Engineer: The target is a bacterial translation elongation factor-like protein: MKEQKPIGEVTHFYGHLGVAIVKFNKVVTVGTTLRFKGATTDFEETVGSMQYDHKSVEGAKKGQEVGLKVKQKAREGDLVFQV

The starting design is a 94-residue minibinder: NLSPEEKLVEKLKEVFRKKFIKAQKEVEENKITSDEEAEEHLMKMKKKLLEEVKKLGPSEKSFEELETFLNFDAAIVLNHADKHFKRLEAAQNQ

Structure prediction before any mutation:
């Protein structure tokens, strides 16, 4: 039986800034295509830029909350999957 | 090697980073005491910094890059502030 496991969760969304804060449970790099999915959310976004600790980073480490630029609305609690 | 404009963009990012780290410390020191106050402070700071960037006459690409960086910095400090205030609130309930 196949099950898709989320690789992260949206912990905050700052719509006026176009930034989602995502806590990842595995390593994720710039260029990865993500699916954001929740009750009112279902879209794909390729990671174009990512920031941790006020620096642009090429990848998120397991357990880090990172900022991602997103073009569509997400909500706290939305799950993130690798496509 | 970076072009002269690319070097300036990277230097400006470092200046911005330091300003936002200072704002983050102000939250930690309880000089900024609510999510609303943090939002107001950071949006004023972003607006001022963008006005200064516009005076330098950057390319459209460089301006967008710097604006994106400012948006990230602001979001990171807002997230930090929210977690900080939630920790304080939890401690008060003990």
């Amino acid at each position: 039986m196949k099950e898709q496991k989320p690789i992260g969760e949206v912990t905050h969304f700052y719509g006026h800034l176009g930034v989602a804060i995502v806590k990842f449970n595995k390593v994720v790099t710039v260029g990865t295509t993500l699916r954001f999915k929740g009750a009112t959310t279902d879209f794909e976004e390729t990671v174009g830029s990512m920031q941790y600790d006020h620096k642009s980073v090429e990848g998120a480490k397991k357990g880090q909350e990172v900022g991602l630029k997103v073009k569509q609305k997400a909500r706290e609690g939305d799950l993130v999957f690798q496509v | 090697n970076l072009s002269p404009e690319e070097k300036l963009v990277e230097k400006l990012k470092e200046v911005f980073r330091k300003k936002f780290i200072k704002a983050q410390k102000e939250v930690e020191e309880n000089k900024i005491t609510s999510d609303e106050e943090a939002e107001e402070h950071l949006m004023k700071m972003k607006k001022k910094l963008l006005e200064e960037v516009k005076k330098l006459g950057p390319s459209e690409k460089s301006f967008e890059e710097l604006e994106t960086f400012l948006n990230f910095d602001a979001a990171i400090v807002l997230n930090h502030a929210d977690k900080h205030f939630k920790r304080l609130e939890a401690a008060q309930n003990q």

How does it sit?

Analyst: Every structure and binding effect here is a computed prediction, not a measurement. Binder helix 3 lies across the target's strands, with F72 on a patch around target V19 and G67, and A75, L78 and N79 around target Y14. Helix 2 meets target H16 and L17, while helix 1 reaches the target loop carrying H54 and K55.

Engineer: The first step is K86R in helix 3, where the lysine has no lasting target contact. What happens?

Analyst: Predicted binding is essentially unchanged. Arginine finds no stable partner either, so the starting design remains the running best.

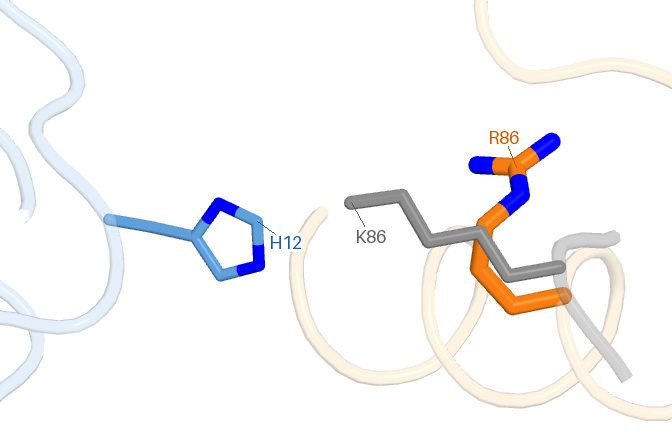
Binder K86R near target H12, with the old side chain gray, the new one orange and the target blue. Each close-up shows one of several predicted models, with close polar atoms joined by dashes; the text counts only contacts that most of the models share.

Engineer: Q24, in helix 1, hydrogen-bonds to target H54. What about Q24M?

Analyst: That is a predicted loss, so it is dropped. Methionine still touches H54, but the hydrogen bond goes, suggesting that this spot prefers a polar partner.

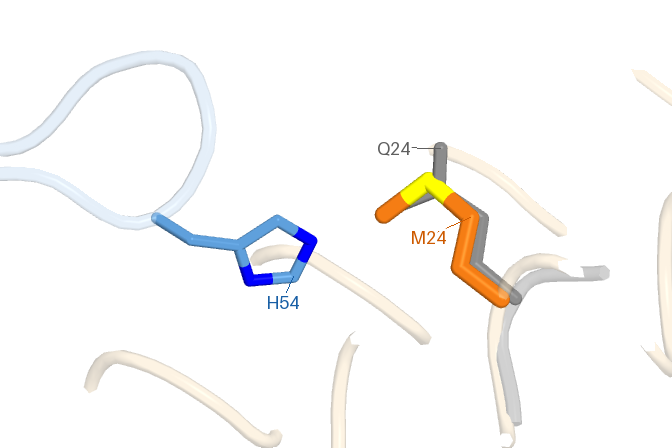
Binder Q24M beside target H54.

Engineer: In helix 3, N79 hydrogen-bonds to target H12, Y14 and E65 and touches target I21, while D82 bonds to H12. How does N79Y/D82H fare?

Analyst: It comes out about level and isn't kept. Tyrosine spreads over the same target residues and adds a bond to T11, but both bonds to H12 become simple contacts. Those changes may cancel.

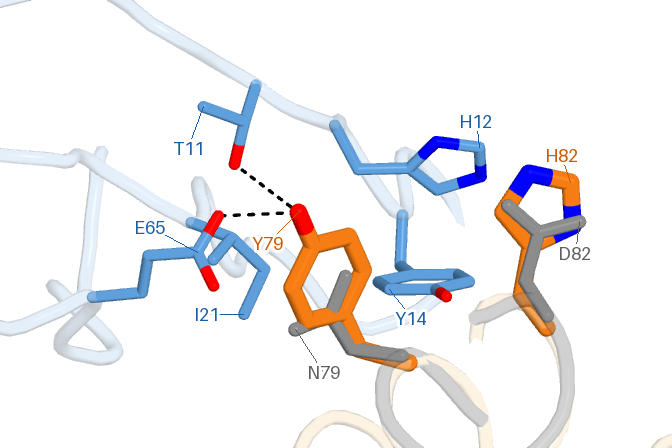
Binder N79Y/D82H with target T11, H12, Y14, I21 and E65.

Engineer: A75, in helix 3, rests against target Y14 and V19. And A75Q?

Analyst: The predicted loss is large, and alanine stays. The mutant cannot be placed reliably on the target, so its contacts are unknown. Glutamine is probably too big where the helix lies so close to the strands.

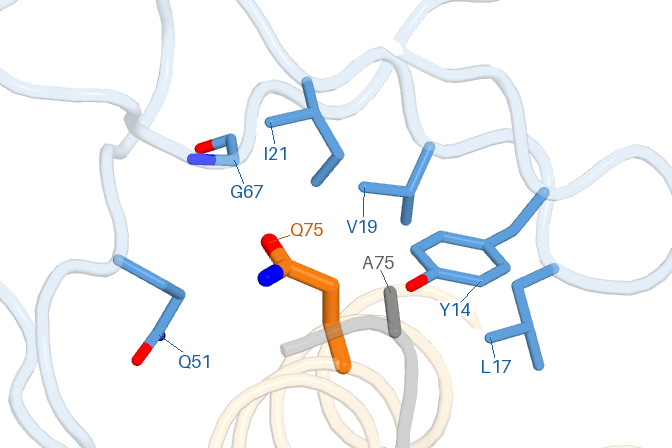
Binder A75Q among target Y14, L17, V19 and I21.

Engineer: One turn along, L78 leans on target Y14. What does L78Y do?

Analyst: It brings a large predicted loss. Tyrosine still meets Y14, but binder N79 loses its bond to target E65 and changes how it bonds to Y14. The bulkier ring may disturb its neighbor.

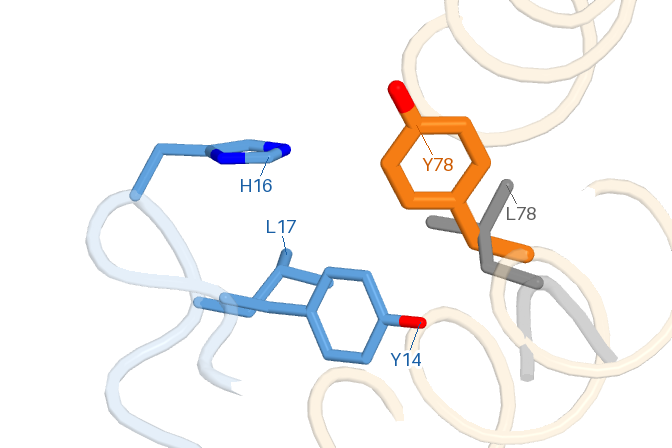
Binder L78Y near target Y14, H16 and L17.

Engineer: And L78F, at that same contact with target Y14?

Analyst: A predicted loss too, though smaller, so leucine stays. Phenylalanine keeps the contact, while binder N79 trades packing against target I21 for target H12. Both rings seem to fit less well than leucine, and tyrosine's hydroxyl may add to the cost.

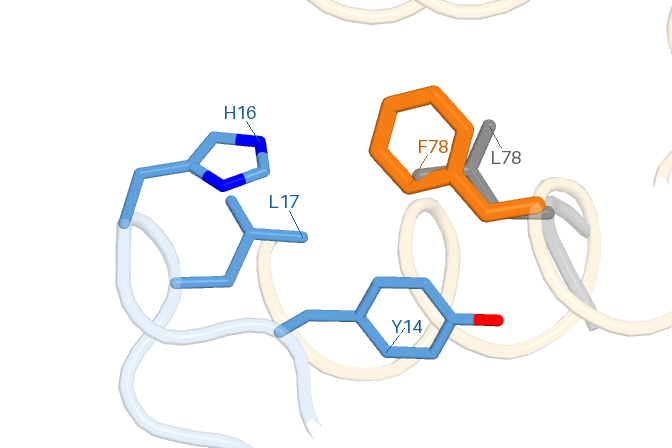
Binder L78F near target Y14, H16 and L17.

Engineer: N71, in helix 3, touches target L17 and bonds to its backbone, and N79 has its bonds to target H12, Y14 and E65. What about N71A/N79Y?

Analyst: The pair gives a predicted loss and is set aside. Alanine touches target L17 and K69 without hydrogen bonding, and tyrosine keeps the bonds to Y14 and E65. N79Y was tolerated alongside D82H, so I suspect the missing polar group at 71, though neither mutation is isolated.

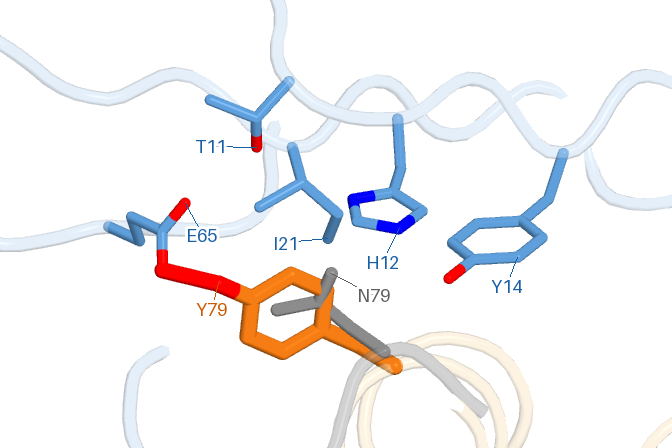
Binder N79Y with target T11, H12, Y14, I21 and E65.

Engineer: M43, in helix 2, lies against target L17, and D82 bonds to target H12. How does M43Q/D82S go?

Analyst: It ends in a predicted loss, so neither is kept. Glutamine leaves L17 and only grazes target H16, while serine hardly reaches H12. The lost hydrophobic contact, the lost bond or both could be responsible.

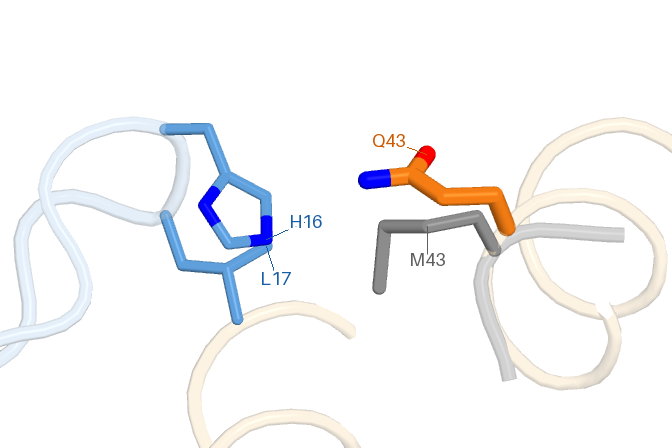
Binder M43Q beside target H16 and L17.

Engineer: In helix 3, F72 covers target V19, S49, Q51, G67, L68 and K69, and D73 bonds to target H54. What comes of F72I/D73A?

Analyst: A large predicted gain, making this the running best. Isoleucine retains target V19, S49, Q51 and G67, alanine just brushes Q51 and H54, and the backbone of binder F69 gains a bond to Q51. Smaller side chains may let the helix settle better against the strands, but the credit belongs to the pair.

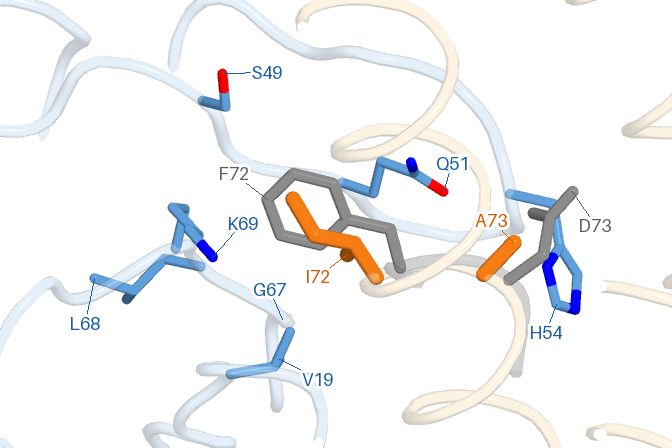
Binder F72I/D73A with target V19, S49, Q51, H54 and G67.

Engineer: On that design, helix 3's T68 touches target K69, and binder F69 lies against target Q51 with that backbone bond. What about T68R/F69E?

Analyst: The result is a predicted loss, and both are dropped. Arginine still touches target K69, and glutamate adds bonds to target Q51 and S56, but binder I72 slips off target V19. The new bonds may not repay the lost packing and the cost of taking a charge out of water.

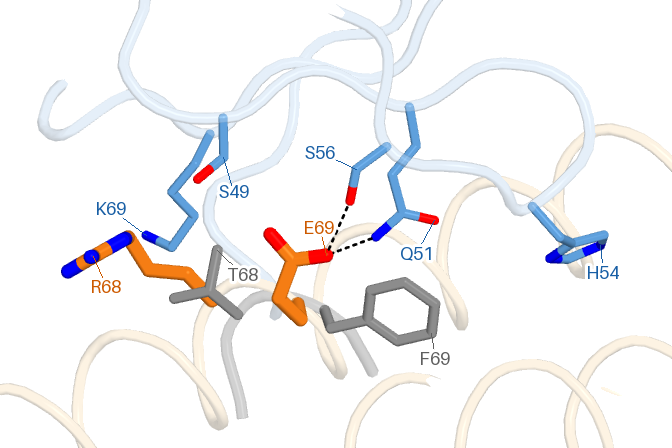
Binder T68R/F69E with target Q51, S56 and K69.

Engineer: Binder F69 contacts target Q51, and I76, on the same helix, touches target Q51 and H54. How about F69Y/I76Q?

Analyst: The prediction hardly moves, and the running best stands. Both new side chains bond to the target backbone around H54, and glutamine also bonds to Q51, while binder I21 loses H54. The added bonds may merely replace ones made with water.

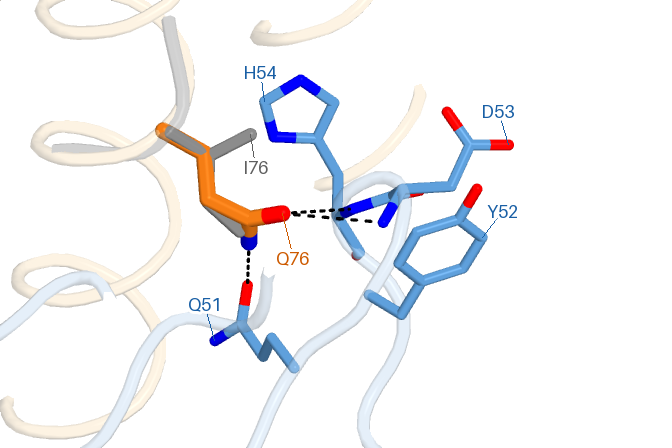
Binder I76Q with target Q51, Y52, D53 and H54.

Engineer: K46, in helix 2, rests on target L17. Does K46R matter?

Analyst: There is no appreciable predicted change, so lysine stays. Arginine makes the same contact, probably because either long side chain can lay its carbons against leucine.

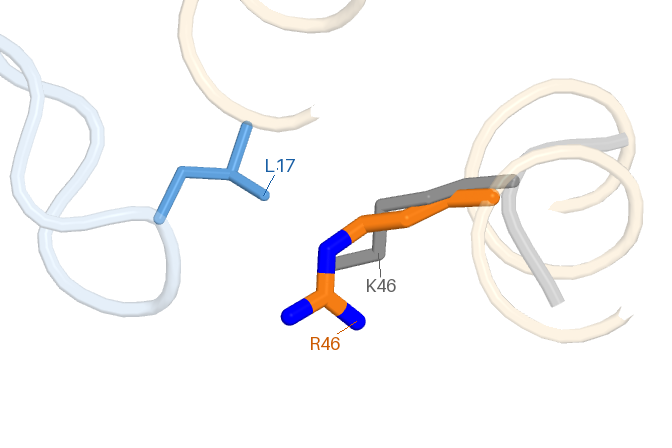
Binder K46R beside target L17.

Engineer: What about F69Y alone, where phenylalanine contacts target Q51?

Analyst: It roughly ties with the running best and isn't adopted. Tyrosine keeps the Q51 contacts and bonds to the backbone of target H54, but binder I21 again loses H54, perhaps an even trade.

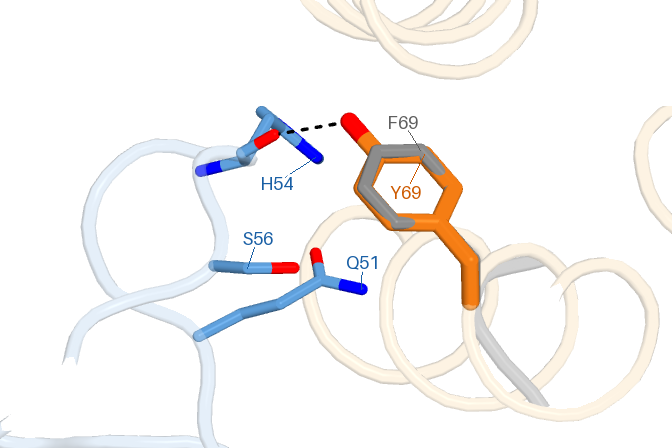
Binder F69Y with target Q51, H54 and S56.

Engineer: And I76M, replacing the isoleucine that touches target Q51 and H54?

Analyst: This step yields a predicted gain and joins F72I/D73A in the running best. Methionine contacts target V66 instead. Its flexible, unbranched, nonpolar chain may fit the strand surface in a way that neither isoleucine nor glutamine does.

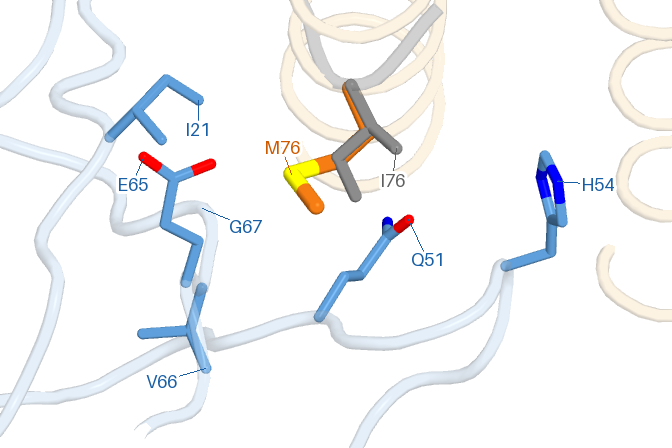
Binder I76M with target Q51, H54, V66 and G67.

Engineer: In helix 3 of that design, A74 skims target L17, and A75 sits against target Y14 and V19. What does A74S/A75G do?

Analyst: Predicted binding holds steady, and both alanines stay. Serine meets L17 more fully, while glycine makes only faint contacts. The effects could offset, but the result fits the idea that position 75 needs to be small.

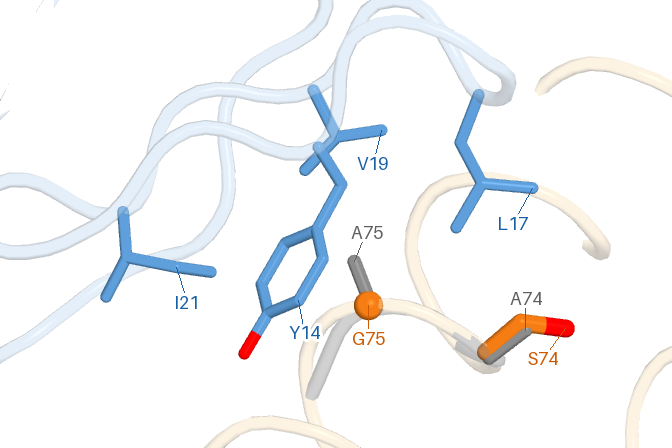
Binder A74S/A75G with target Y14, L17, V19 and I21.

Engineer: N71 touches target L17 and bonds to its backbone. How does N71Q compare?

Analyst: Neither a predicted gain nor a loss, so asparagine remains. Glutamine still touches L17 but bonds to target K69 instead, suggesting that one polar link can stand in for another.

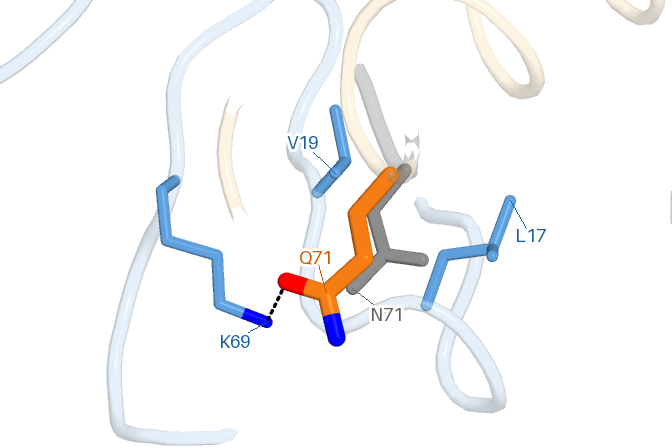
Binder N71Q with target L17, V19 and K69.

Engineer: Binder R17, in helix 1, lies along target H54 and K55. What about R17H?

Analyst: A predicted loss follows, and arginine stays. Histidine keeps both contacts and even adds a bond to the H54 backbone, so the contacts don't explain the result.

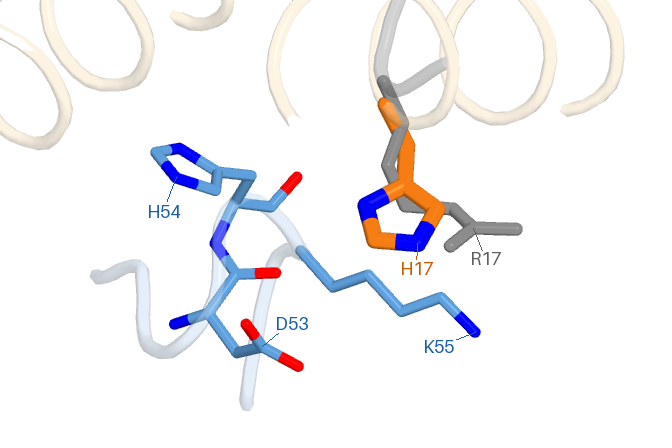
Binder R17H with target D53, H54 and K55.

Engineer: In helix 3, V77 only grazes target H54, and D82 now lacks a consistent partner. And V77Q/D82E?

Analyst: The prediction is much the same, and the pair isn't kept. Glutamine still grazes H54, and glutamate just reaches target H12 and Y14, probably too lightly to matter.

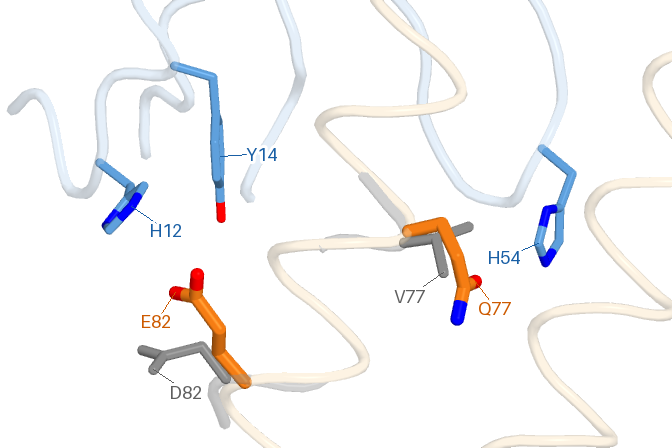
Binder V77Q/D82E with target H12, Y14 and H54.

Engineer: Which design is best overall?

Analyst: The one carrying F72I/D73A/I76M, a large predicted gain over the start, with a confidently modelled interface: NLSPEEKLVEKLKEVFRKKFIKAQKEVEENKITSDEEAEEHLMKMKKKLLEEVKKLGPSEKSFEELETFLNIAAAMVLNHADKHFKRLEAAQNQ

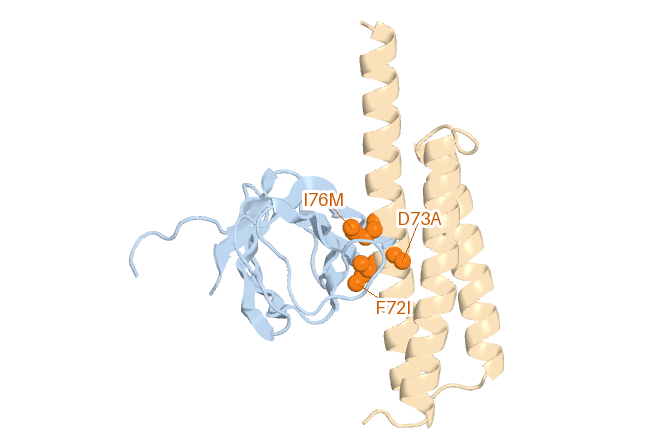
The final complex, with the target pale blue, the binder pale orange and the F72I/D73A/I76M side chains as orange spheres.

Engineer: So what does this target want from a binder?

Analyst: The predictions favor a helix fitted closely to the strands through nonaromatic, hydrophobic side chains. On the binder, that means isoleucine at 72 together with alanine at 73, a small residue at 75, methionine at 76 reaching target V66, and leucine at 78 against target Y14.

Around that core, they favor an amide at binder 71, glutamine at 24 bonding to target H54, and arginine at 17 along the same loop. The best design also keeps binder M43 against target L17, binder E39 bonded to target H16, and binder N79 and K83 paired with target E65, though none of those is tested alone.

The changes to avoid are bulk at 75, aromatic rings at 78, methionine at 24 and histidine at 17. Extra hydrogen bonds are no guarantee either, since several steps add them around the target's H54 loop without any predicted gain.